Mutations in a minibinder against the bacterial repressor CarH

A tyrosine in the loop near the amino terminus was the most distinctive residue of this site on CarH, an HTH-type transcriptional repressor. Beside that loop lay a largely nonpolar helical surface. The structures and binding effects described here came from computation, so they are plausible estimates rather than measurements.

The target sequence was: MRRSPLYNGGSMSIGAVSALTGVEVHTLRYWEKEFSEFLKPKRTGGKQRRYSADDVTLILEIKRLLKQEMYSIAGARRVLAQSYRDSTSARTAA

The starting 72-residue binder was: SPDYMYAIMPLRDEESGELFFFVELSREGEEPRYFKVLASELEETVRKKLSDLDPEVIEDAISLLEEMKAEQ

A model of the two together, with the target as the first chain:
Amino acid sequence: MRRSPLYNGGSMSIGAVSALTGVEVHTLRYWEKEFSEFLKPKRTGGKQRRYSADDVTLILEIKRLLKQEMYSIAGARRVLAQSYRDSTSARTAA
Amino acid sequence: SPDYMYAIMPLRDEESGELFFFVELSREGEEPRYFKVLASELEETVRKKLSDLDPEVIEDAISLLEEMKAEQ
């Protein structure tokens, strides 16, 4: 498989995520702080945040919870925490 | 061809399952461009969204996106 030398990878800048999700940059930064246990975008050598597809999916879920379902921040955290627990508890807890 | 850089993220729409790409196209000294491209309408979307750019840039973007589509 060939990559163009001008191809910068599959992760996105905060500006790209803002355009994709319709969430303003300052709100994305705020959510990064408020949902830091789940939303942890990587930083590249230039210290700029790079968002993976999983990060974008999580941002869209946060947007849905806060804007469509009208959850508070704390409520949204609880919903996300339950989803994370469900996805990671495949092993027997007995 | 101009010194454009691409960041491309393949995504699946949760409801339809349809493949699309989110694209960041950038060049030094210019504001980045962002657009969504359905895999089913790739060429049409790129030609429309980038119609103001040189044909070489348009064809390069189409070629790169077609490569990525084939990888999926």

The binder's first strand ran along the target loop, its Tyr6 making backbone hydrogen bonds with CarH Leu6 and Asn8, while its second and third strands covered CarH Ala16, Ala19 and Leu20. Each step mutated the incumbent, the best binder so far, and was judged against it.

The first step combined p.Ile8Leu and p.Phe22Leu. Binder Ile8 had rested on CarH Tyr7, and Phe22 on CarH Met12, Ala16, Ala19 and Leu20. Predicted binding was weaker, and the variant could not be placed reliably. Leucine may have covered too little of the patch under the ring, though either mutation could have been responsible.

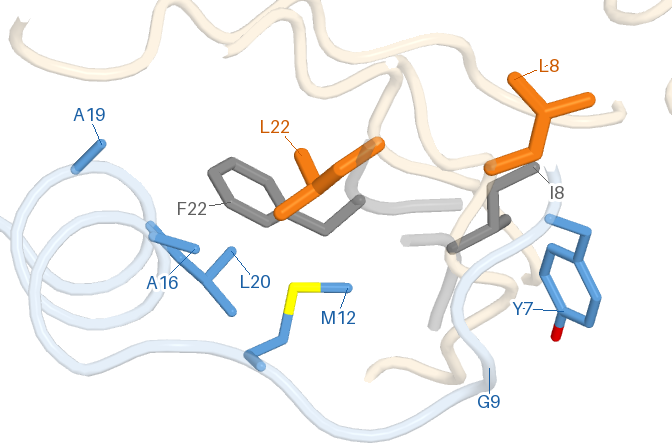
Mutations p.Phe22Leu and p.Ile8Leu on the earlier pose, near CarH Tyr7, Met12 and Leu20, with old side chains gray, new ones orange and target residues blue. In every panel, a dashed line is a polar contact in that particular model; only those that persist from model to model count as bonds in the text.

Next, p.Ala7His replaced a small residue lying against CarH Met12, while p.Phe22Val replaced the same aromatic ring. The pair was predicted to diminish binding, leaving the pose uncertain. Histidine may have crowded the methionine, or valine may have fallen short of the helix.

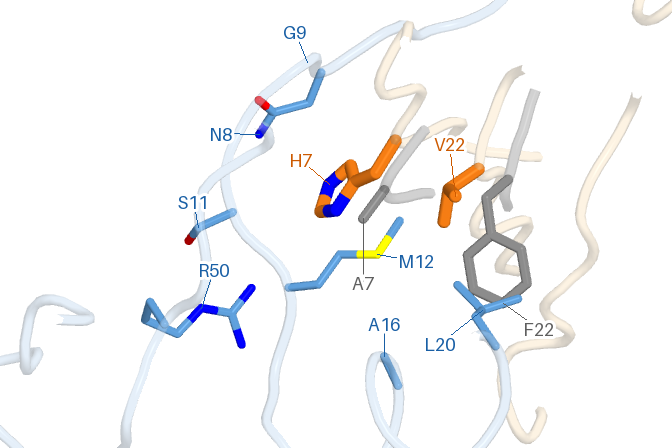
Mutations p.Phe22Val and p.Ala7His with CarH Met12, Ala16 and Leu20.

Alone, p.Phe22Tyr added a hydroxyl to the ring that covered CarH Met12, Ala16, Ala19 and Leu20. Predicted binding was much stronger, and this became the incumbent. The pose shifted: Tyr22 hydrogen-bonded to the backbone of CarH Leu20 and packed against the target's Met12, Leu20, Val56 and Leu60. Binder Leu11 gained CarH Val56 and binder Tyr34 gained CarH Leu20, although some packing on the target loop was lost. The hydroxyl probably anchored the ring where it could bridge two helices.

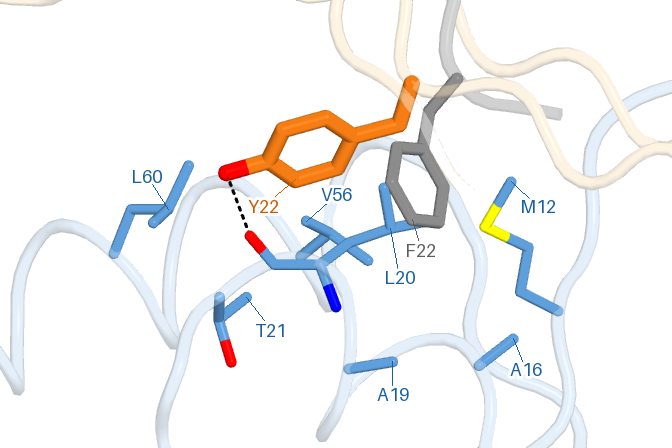
Mutation p.Phe22Tyr among CarH Met12, Leu20, Val56 and Leu60.

Binder Met9, nestled among CarH Ser11, Met12, Ser52, Ala53 and Val56, was then changed by p.Met9Trp. This was predicted to be strongly deleterious, and no dependable pose emerged. A rigid indole probably could not follow a recess that suited a slender, flexible chain.

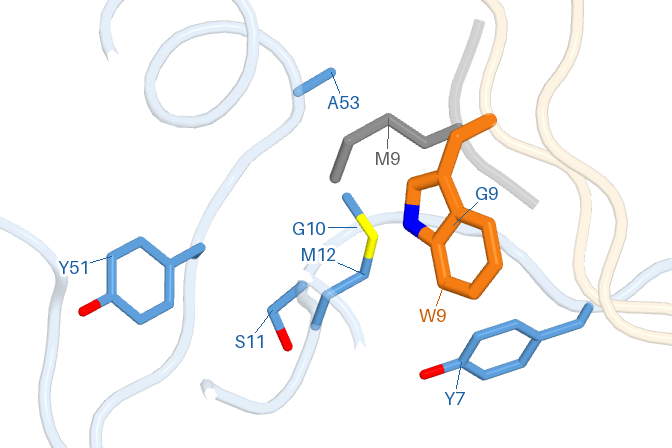
Mutation p.Met9Trp near CarH Ser11, Met12 and Ala53.

One step brought together p.Tyr4Ile, p.Ser63Gly and p.Glu71Lys. Binder Tyr4 had grazed CarH Leu6, and the other two had no lasting target contact in the incumbent. Predicted binding was reduced. Ile4 and binder Ile8 gained backbone hydrogen bonds with CarH Leu6 and Gly9, respectively, but Tyr22 lost CarH Val56 and Leu60. A similar loss was later tolerated, so it was an incomplete explanation; glycine may also have loosened the binder's second helix.

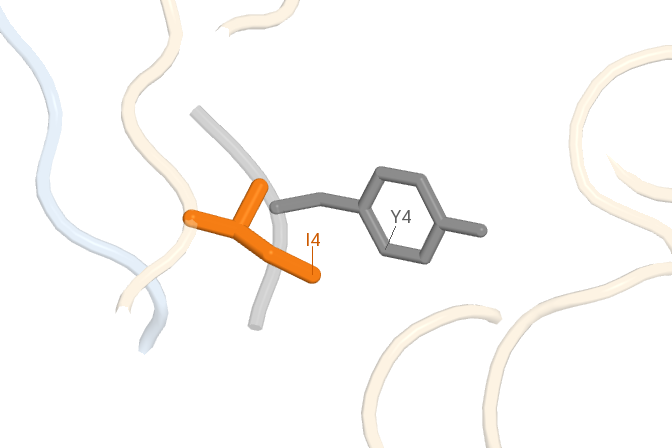
Mutation p.Tyr4Ile, with no target residue near enough to be drawn.

The pairing of p.Met9Trp with p.Tyr22Phe altered both the methionine in the recess and the tyrosine bonded to CarH Leu20. Predicted binding was far weaker. In a shifted pose, Trp9 hydrogen-bonded to the backbone of CarH Ser11 and touched the target's Met12 and Ala16, but missed its Ser52, Ala53 and Val56. Phe22 returned to its original patch, and binder Tyr6 lost its bond to CarH Asn8. Both mutations plausibly contributed, since each withdrew contact from the helix bearing CarH Val56.

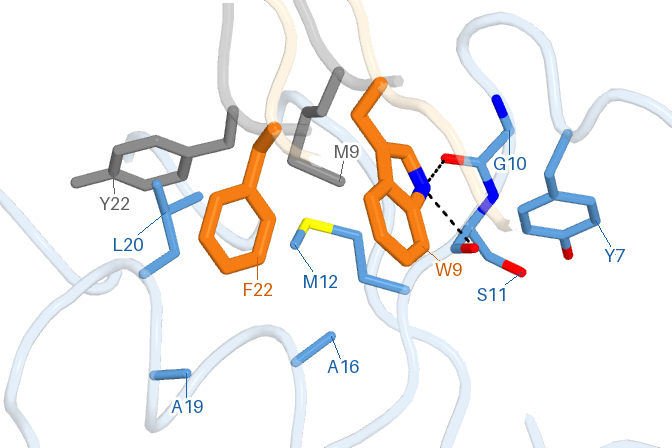
Mutations p.Met9Trp and p.Tyr22Phe with CarH Ser11, Met12, Ala16 and Leu20.

With p.Leu11Ile, an isomer replaced the binder leucine lying on CarH Ala53 and Val56. Predicted binding was essentially unchanged, and the incumbent stayed. Ile11 kept both contacts, suggesting that either aliphatic shape fitted. New contacts between binder Lys36 and CarH Leu20 brought no evident advantage.

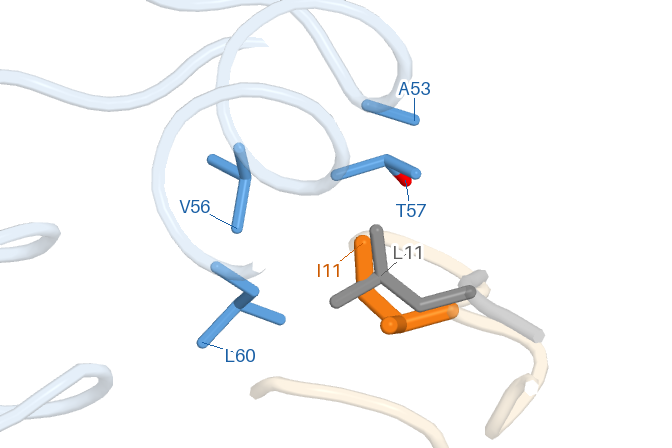
Mutation p.Leu11Ile beside CarH Ala53 and Val56.

Then came p.Tyr4Lys, at the residue skimming CarH Leu6, and p.Met9Asp, at the methionine reaching CarH Met12 and Val56. Together they were predicted to diminish binding sharply, and the binder found no convincing placement. Aspartate was the likelier cause, because burying a short, charged side chain there would cost both hydration and packing.

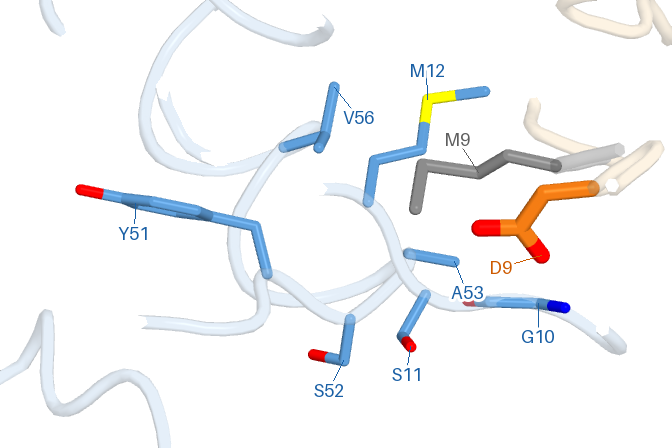
Mutation p.Met9Asp on the earlier pose, among CarH Met12, Ser52, Ala53 and Val56.

The following step joined p.Met5Ile, p.Ala7Leu and p.Tyr34Ala. Binder Met5 had touched CarH Leu6 and Asn8, Ala7 had touched CarH Met12, and Tyr34 had covered CarH Ala16, Ala19 and Leu20. Predicted binding was greatly reduced, with no trustworthy pose. Crowding at binder position 7 and lost coverage at position 34 were both plausible, but could not be separated.

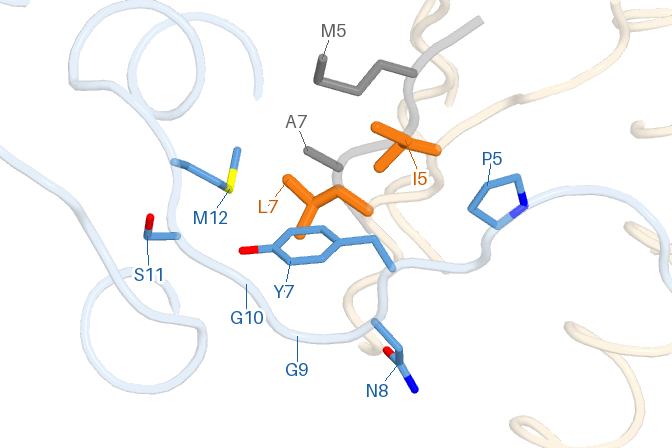
Mutations p.Ala7Leu and p.Met5Ile along CarH Tyr7, Asn8 and Met12.

Binder Ile8, which in the incumbent only brushed CarH Asn8, Gly10 and Met12, was next changed by p.Ile8Asn. Predicted binding was much weaker, and the pose was unresolved. Such light contacts hardly explained this. Isoleucine favors strands more than asparagine does, and it may have supported the binder's own fold.

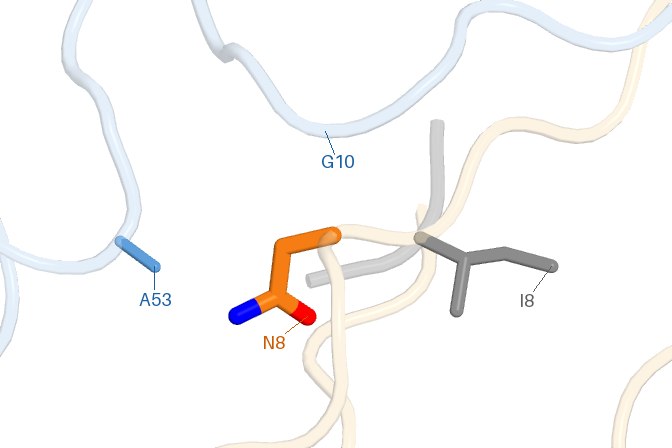
Mutation p.Ile8Asn on the earlier pose, with CarH Gly10 and Ala53.

In the binder's second helix, p.Leu64Trp enlarged a residue in marginal contact with CarH Tyr7. It was predicted to be neutral and was not kept. Trp64 reached CarH Pro5 as the pose shifted, but binder Tyr6 lost its bond to CarH Asn8 and binder Met68 left CarH Tyr7. The gains and losses may have canceled.

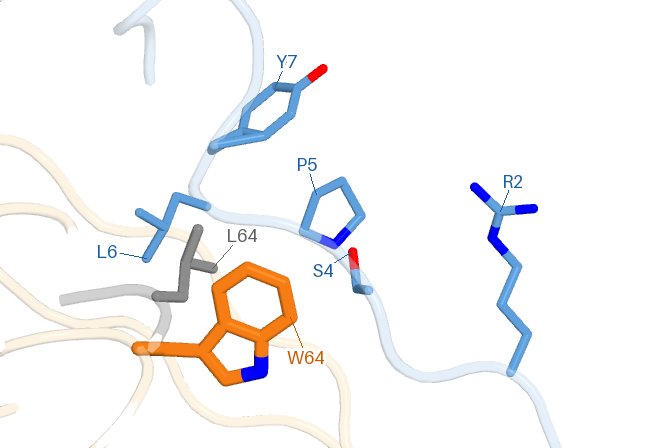
Mutation p.Leu64Trp near CarH Pro5 and Tyr7.

Another step combined p.Glu15Asp, p.Phe35Tyr and p.Glu67Arg. Binder Glu15 and Phe35 had only skirted CarH Arg64 and Leu20, respectively, while Glu67 had formed a salt bridge with CarH Arg2. The set was predicted to be highly deleterious and yielded no reliable complex. Facing arginine with arginine could have turned attraction into repulsion, although that mutation was never isolated.

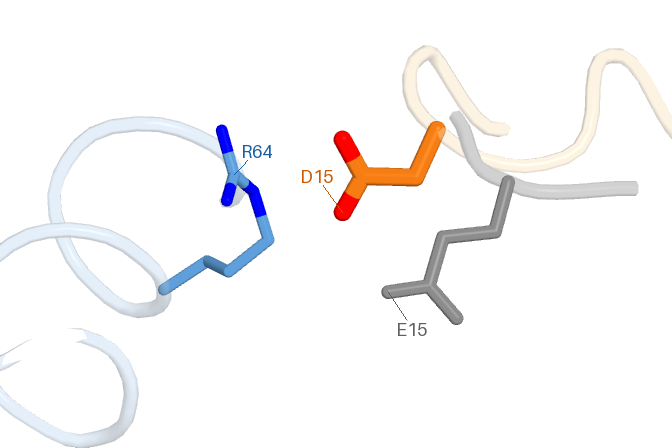
Mutation p.Glu15Asp on the earlier pose, beside CarH Arg64.

The mutations p.Ile8Val and p.Asp60Thr changed residues that lightly touched the target, the first around CarH Gly10 and the second at CarH Ser4. Predicted binding held about level, leaving the incumbent in place. Val8 packed against CarH Tyr7 and made a backbone hydrogen bond with CarH Gly9, while binder Tyr22 traded CarH Val56 and Leu60 for Ala16. Valine, nonpolar and beta-branched like isoleucine, probably preserved the strand.

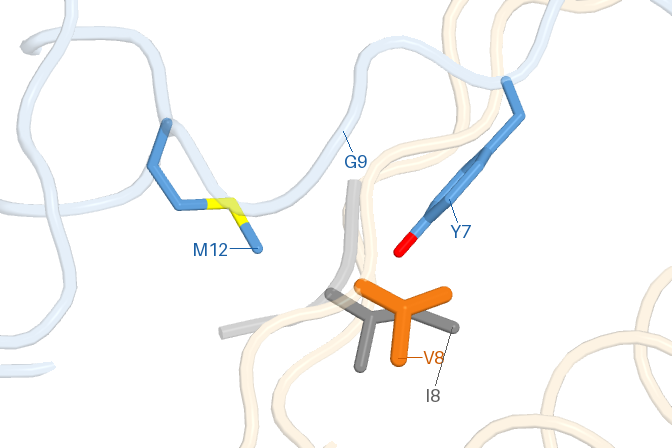
Mutation p.Ile8Val with CarH Tyr7, Gly9 and Met12.

Near the binder's ends, p.Asp3Gly and p.Glu71Gln removed two acidic side chains. Asp3 had faintly contacted CarH Leu6, and Glu71 had no steady partner. Predicted binding was improved, and both mutations entered the incumbent. Neither new residue held a target contact, so the interface did not explain the gain.

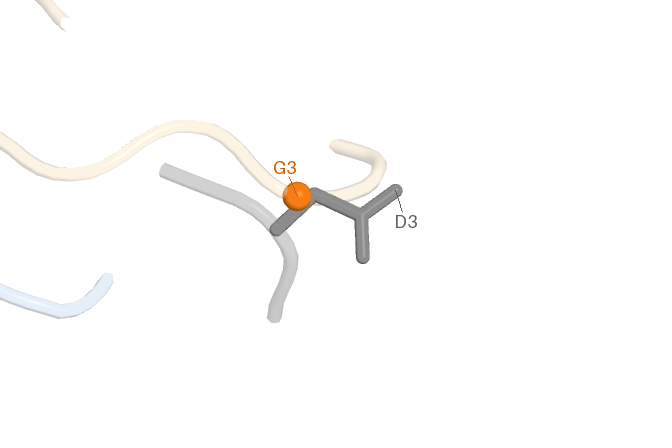
Mutation p.Asp3Gly, with no target residue within drawing range.

Next, p.Pro2Asn changed a residue with no steady target contact, and p.Leu64Met changed one that now leaned on CarH Tyr7. The pair was predicted to be neutral and was set aside. Asn2 stayed free and Met64 kept the tyrosine contact, which apparently accepted either nonpolar chain.

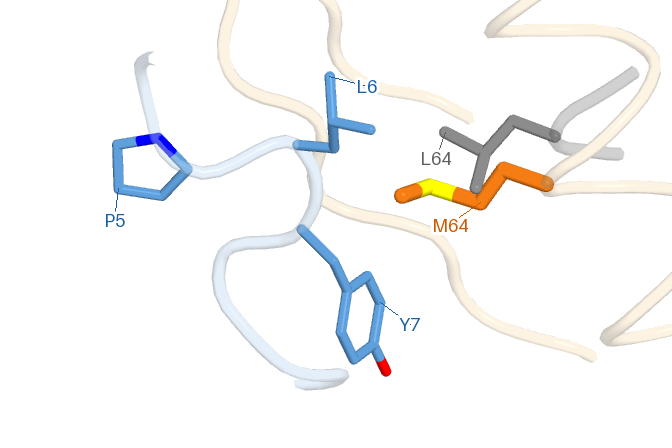
Mutation p.Leu64Met beside CarH Pro5, Leu6 and Tyr7.

On its own, p.Pro2Asn again replaced that unengaged proline. Predicted binding was much the same, and the incumbent remained. Asn2 found no lasting partner, consistent with a position outside the interface.

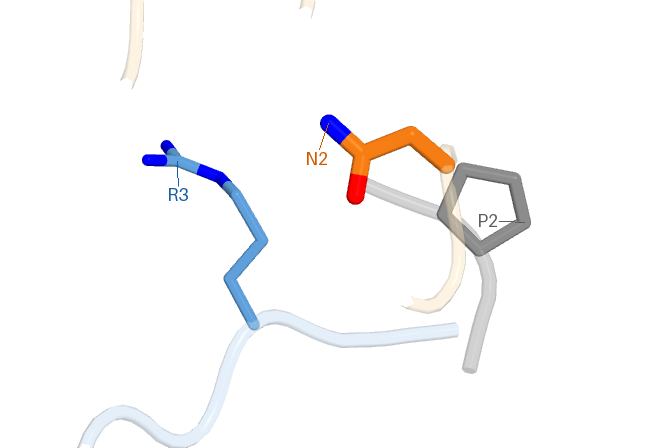
Mutation p.Pro2Asn near CarH Arg3.

A further step united p.Pro10Arg, p.Glu14Arg and p.Tyr34Leu. Binder Pro10 had grazed CarH Ala53, Glu14 had rested on CarH Thr57, and Tyr34 had covered CarH Ala16, Ala19 and Leu20. The trio was predicted to boost binding and became the incumbent. Arg10 still only grazed CarH Ala53, Arg14 formed a salt bridge with CarH Glu61 while lying near the like-charged CarH Arg64, and Leu34 kept CarH Ala16 and Leu20. Elsewhere, binder Ile8 made a backbone hydrogen bond with CarH Gly9, binder Met9 reached CarH Gly10, and binder Glu15 hydrogen-bonded to CarH Gln68. Replacing proline may have regularized the first strand, but no single mutation could be credited.

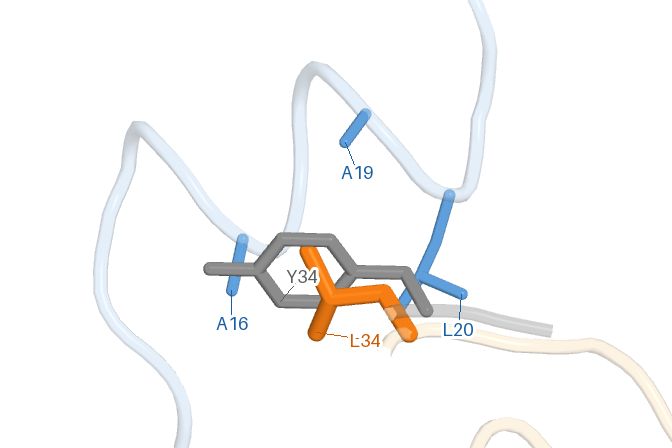
Mutation p.Tyr34Leu over CarH Ala16, Ala19 and Leu20.

Then p.Arg14Gly removed the side chain paired with CarH Glu61. Predicted binding was practically unchanged, and arginine was retained. Gly14 had no steady target contact, so the salt bridge seemed to add little, perhaps because repulsion from CarH Arg64 offset it.

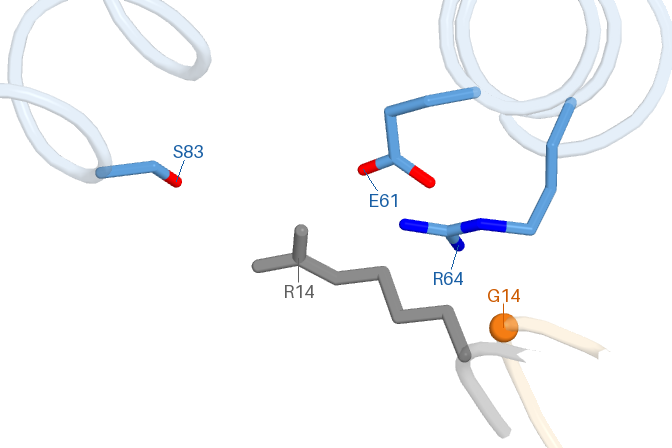
Mutation p.Arg14Gly with CarH Glu61 and Arg64.

The best design overall carried p.Asp3Gly, p.Pro10Arg, p.Glu14Arg, p.Phe22Tyr, p.Tyr34Leu and p.Glu71Gln. Its predicted binding was far stronger than that of the starting binder, and its interface was modelled with confidence.

Its sequence was: SPGYMYAIMRLRDRESGELFFYVELSREGEEPRLFKVLASELEETVRKKLSDLDPEVIEDAISLLEEMKAQQ

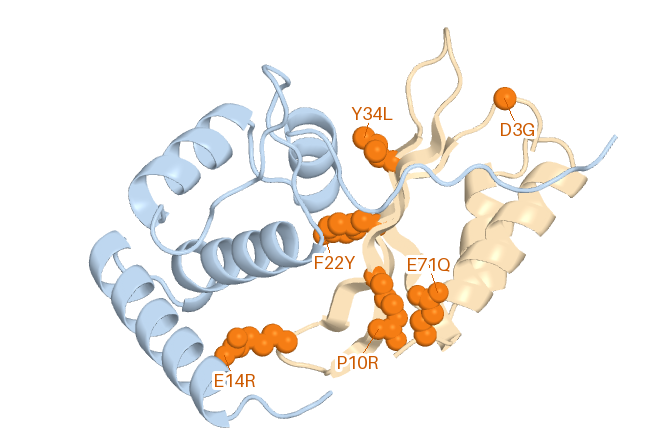
The whole final complex, with CarH pale blue, the binder pale orange and side chains that differ from the start as orange spheres.

The predictions favored a binder strand that paired its backbone with CarH Leu6, Asn8 and Gly9, with a flexible methionine at binder position 9 reaching CarH Met12, Ala53 and Val56. Tyrosine at binder position 22 gave the clearest gain, hydrogen-bonding to the backbone of CarH Leu20 and packing toward the target's Val56 and Leu60. Around these, the favored binders had isoleucine or valine at position 8, leucine or isoleucine at 11, and tyrosine or leucine at 34 to cover CarH Ala16 and Leu20. Binder positions 2, 14 and 64 were permissive.

The predictions argued against tryptophan at binder position 9 and asparagine at 8. With less certainty, because these came only in combinations, they also disfavored aspartate at 9, residues larger than alanine at 7, small aliphatic residues at 22, alanine at 34, and a positive charge at 67 facing CarH Arg2.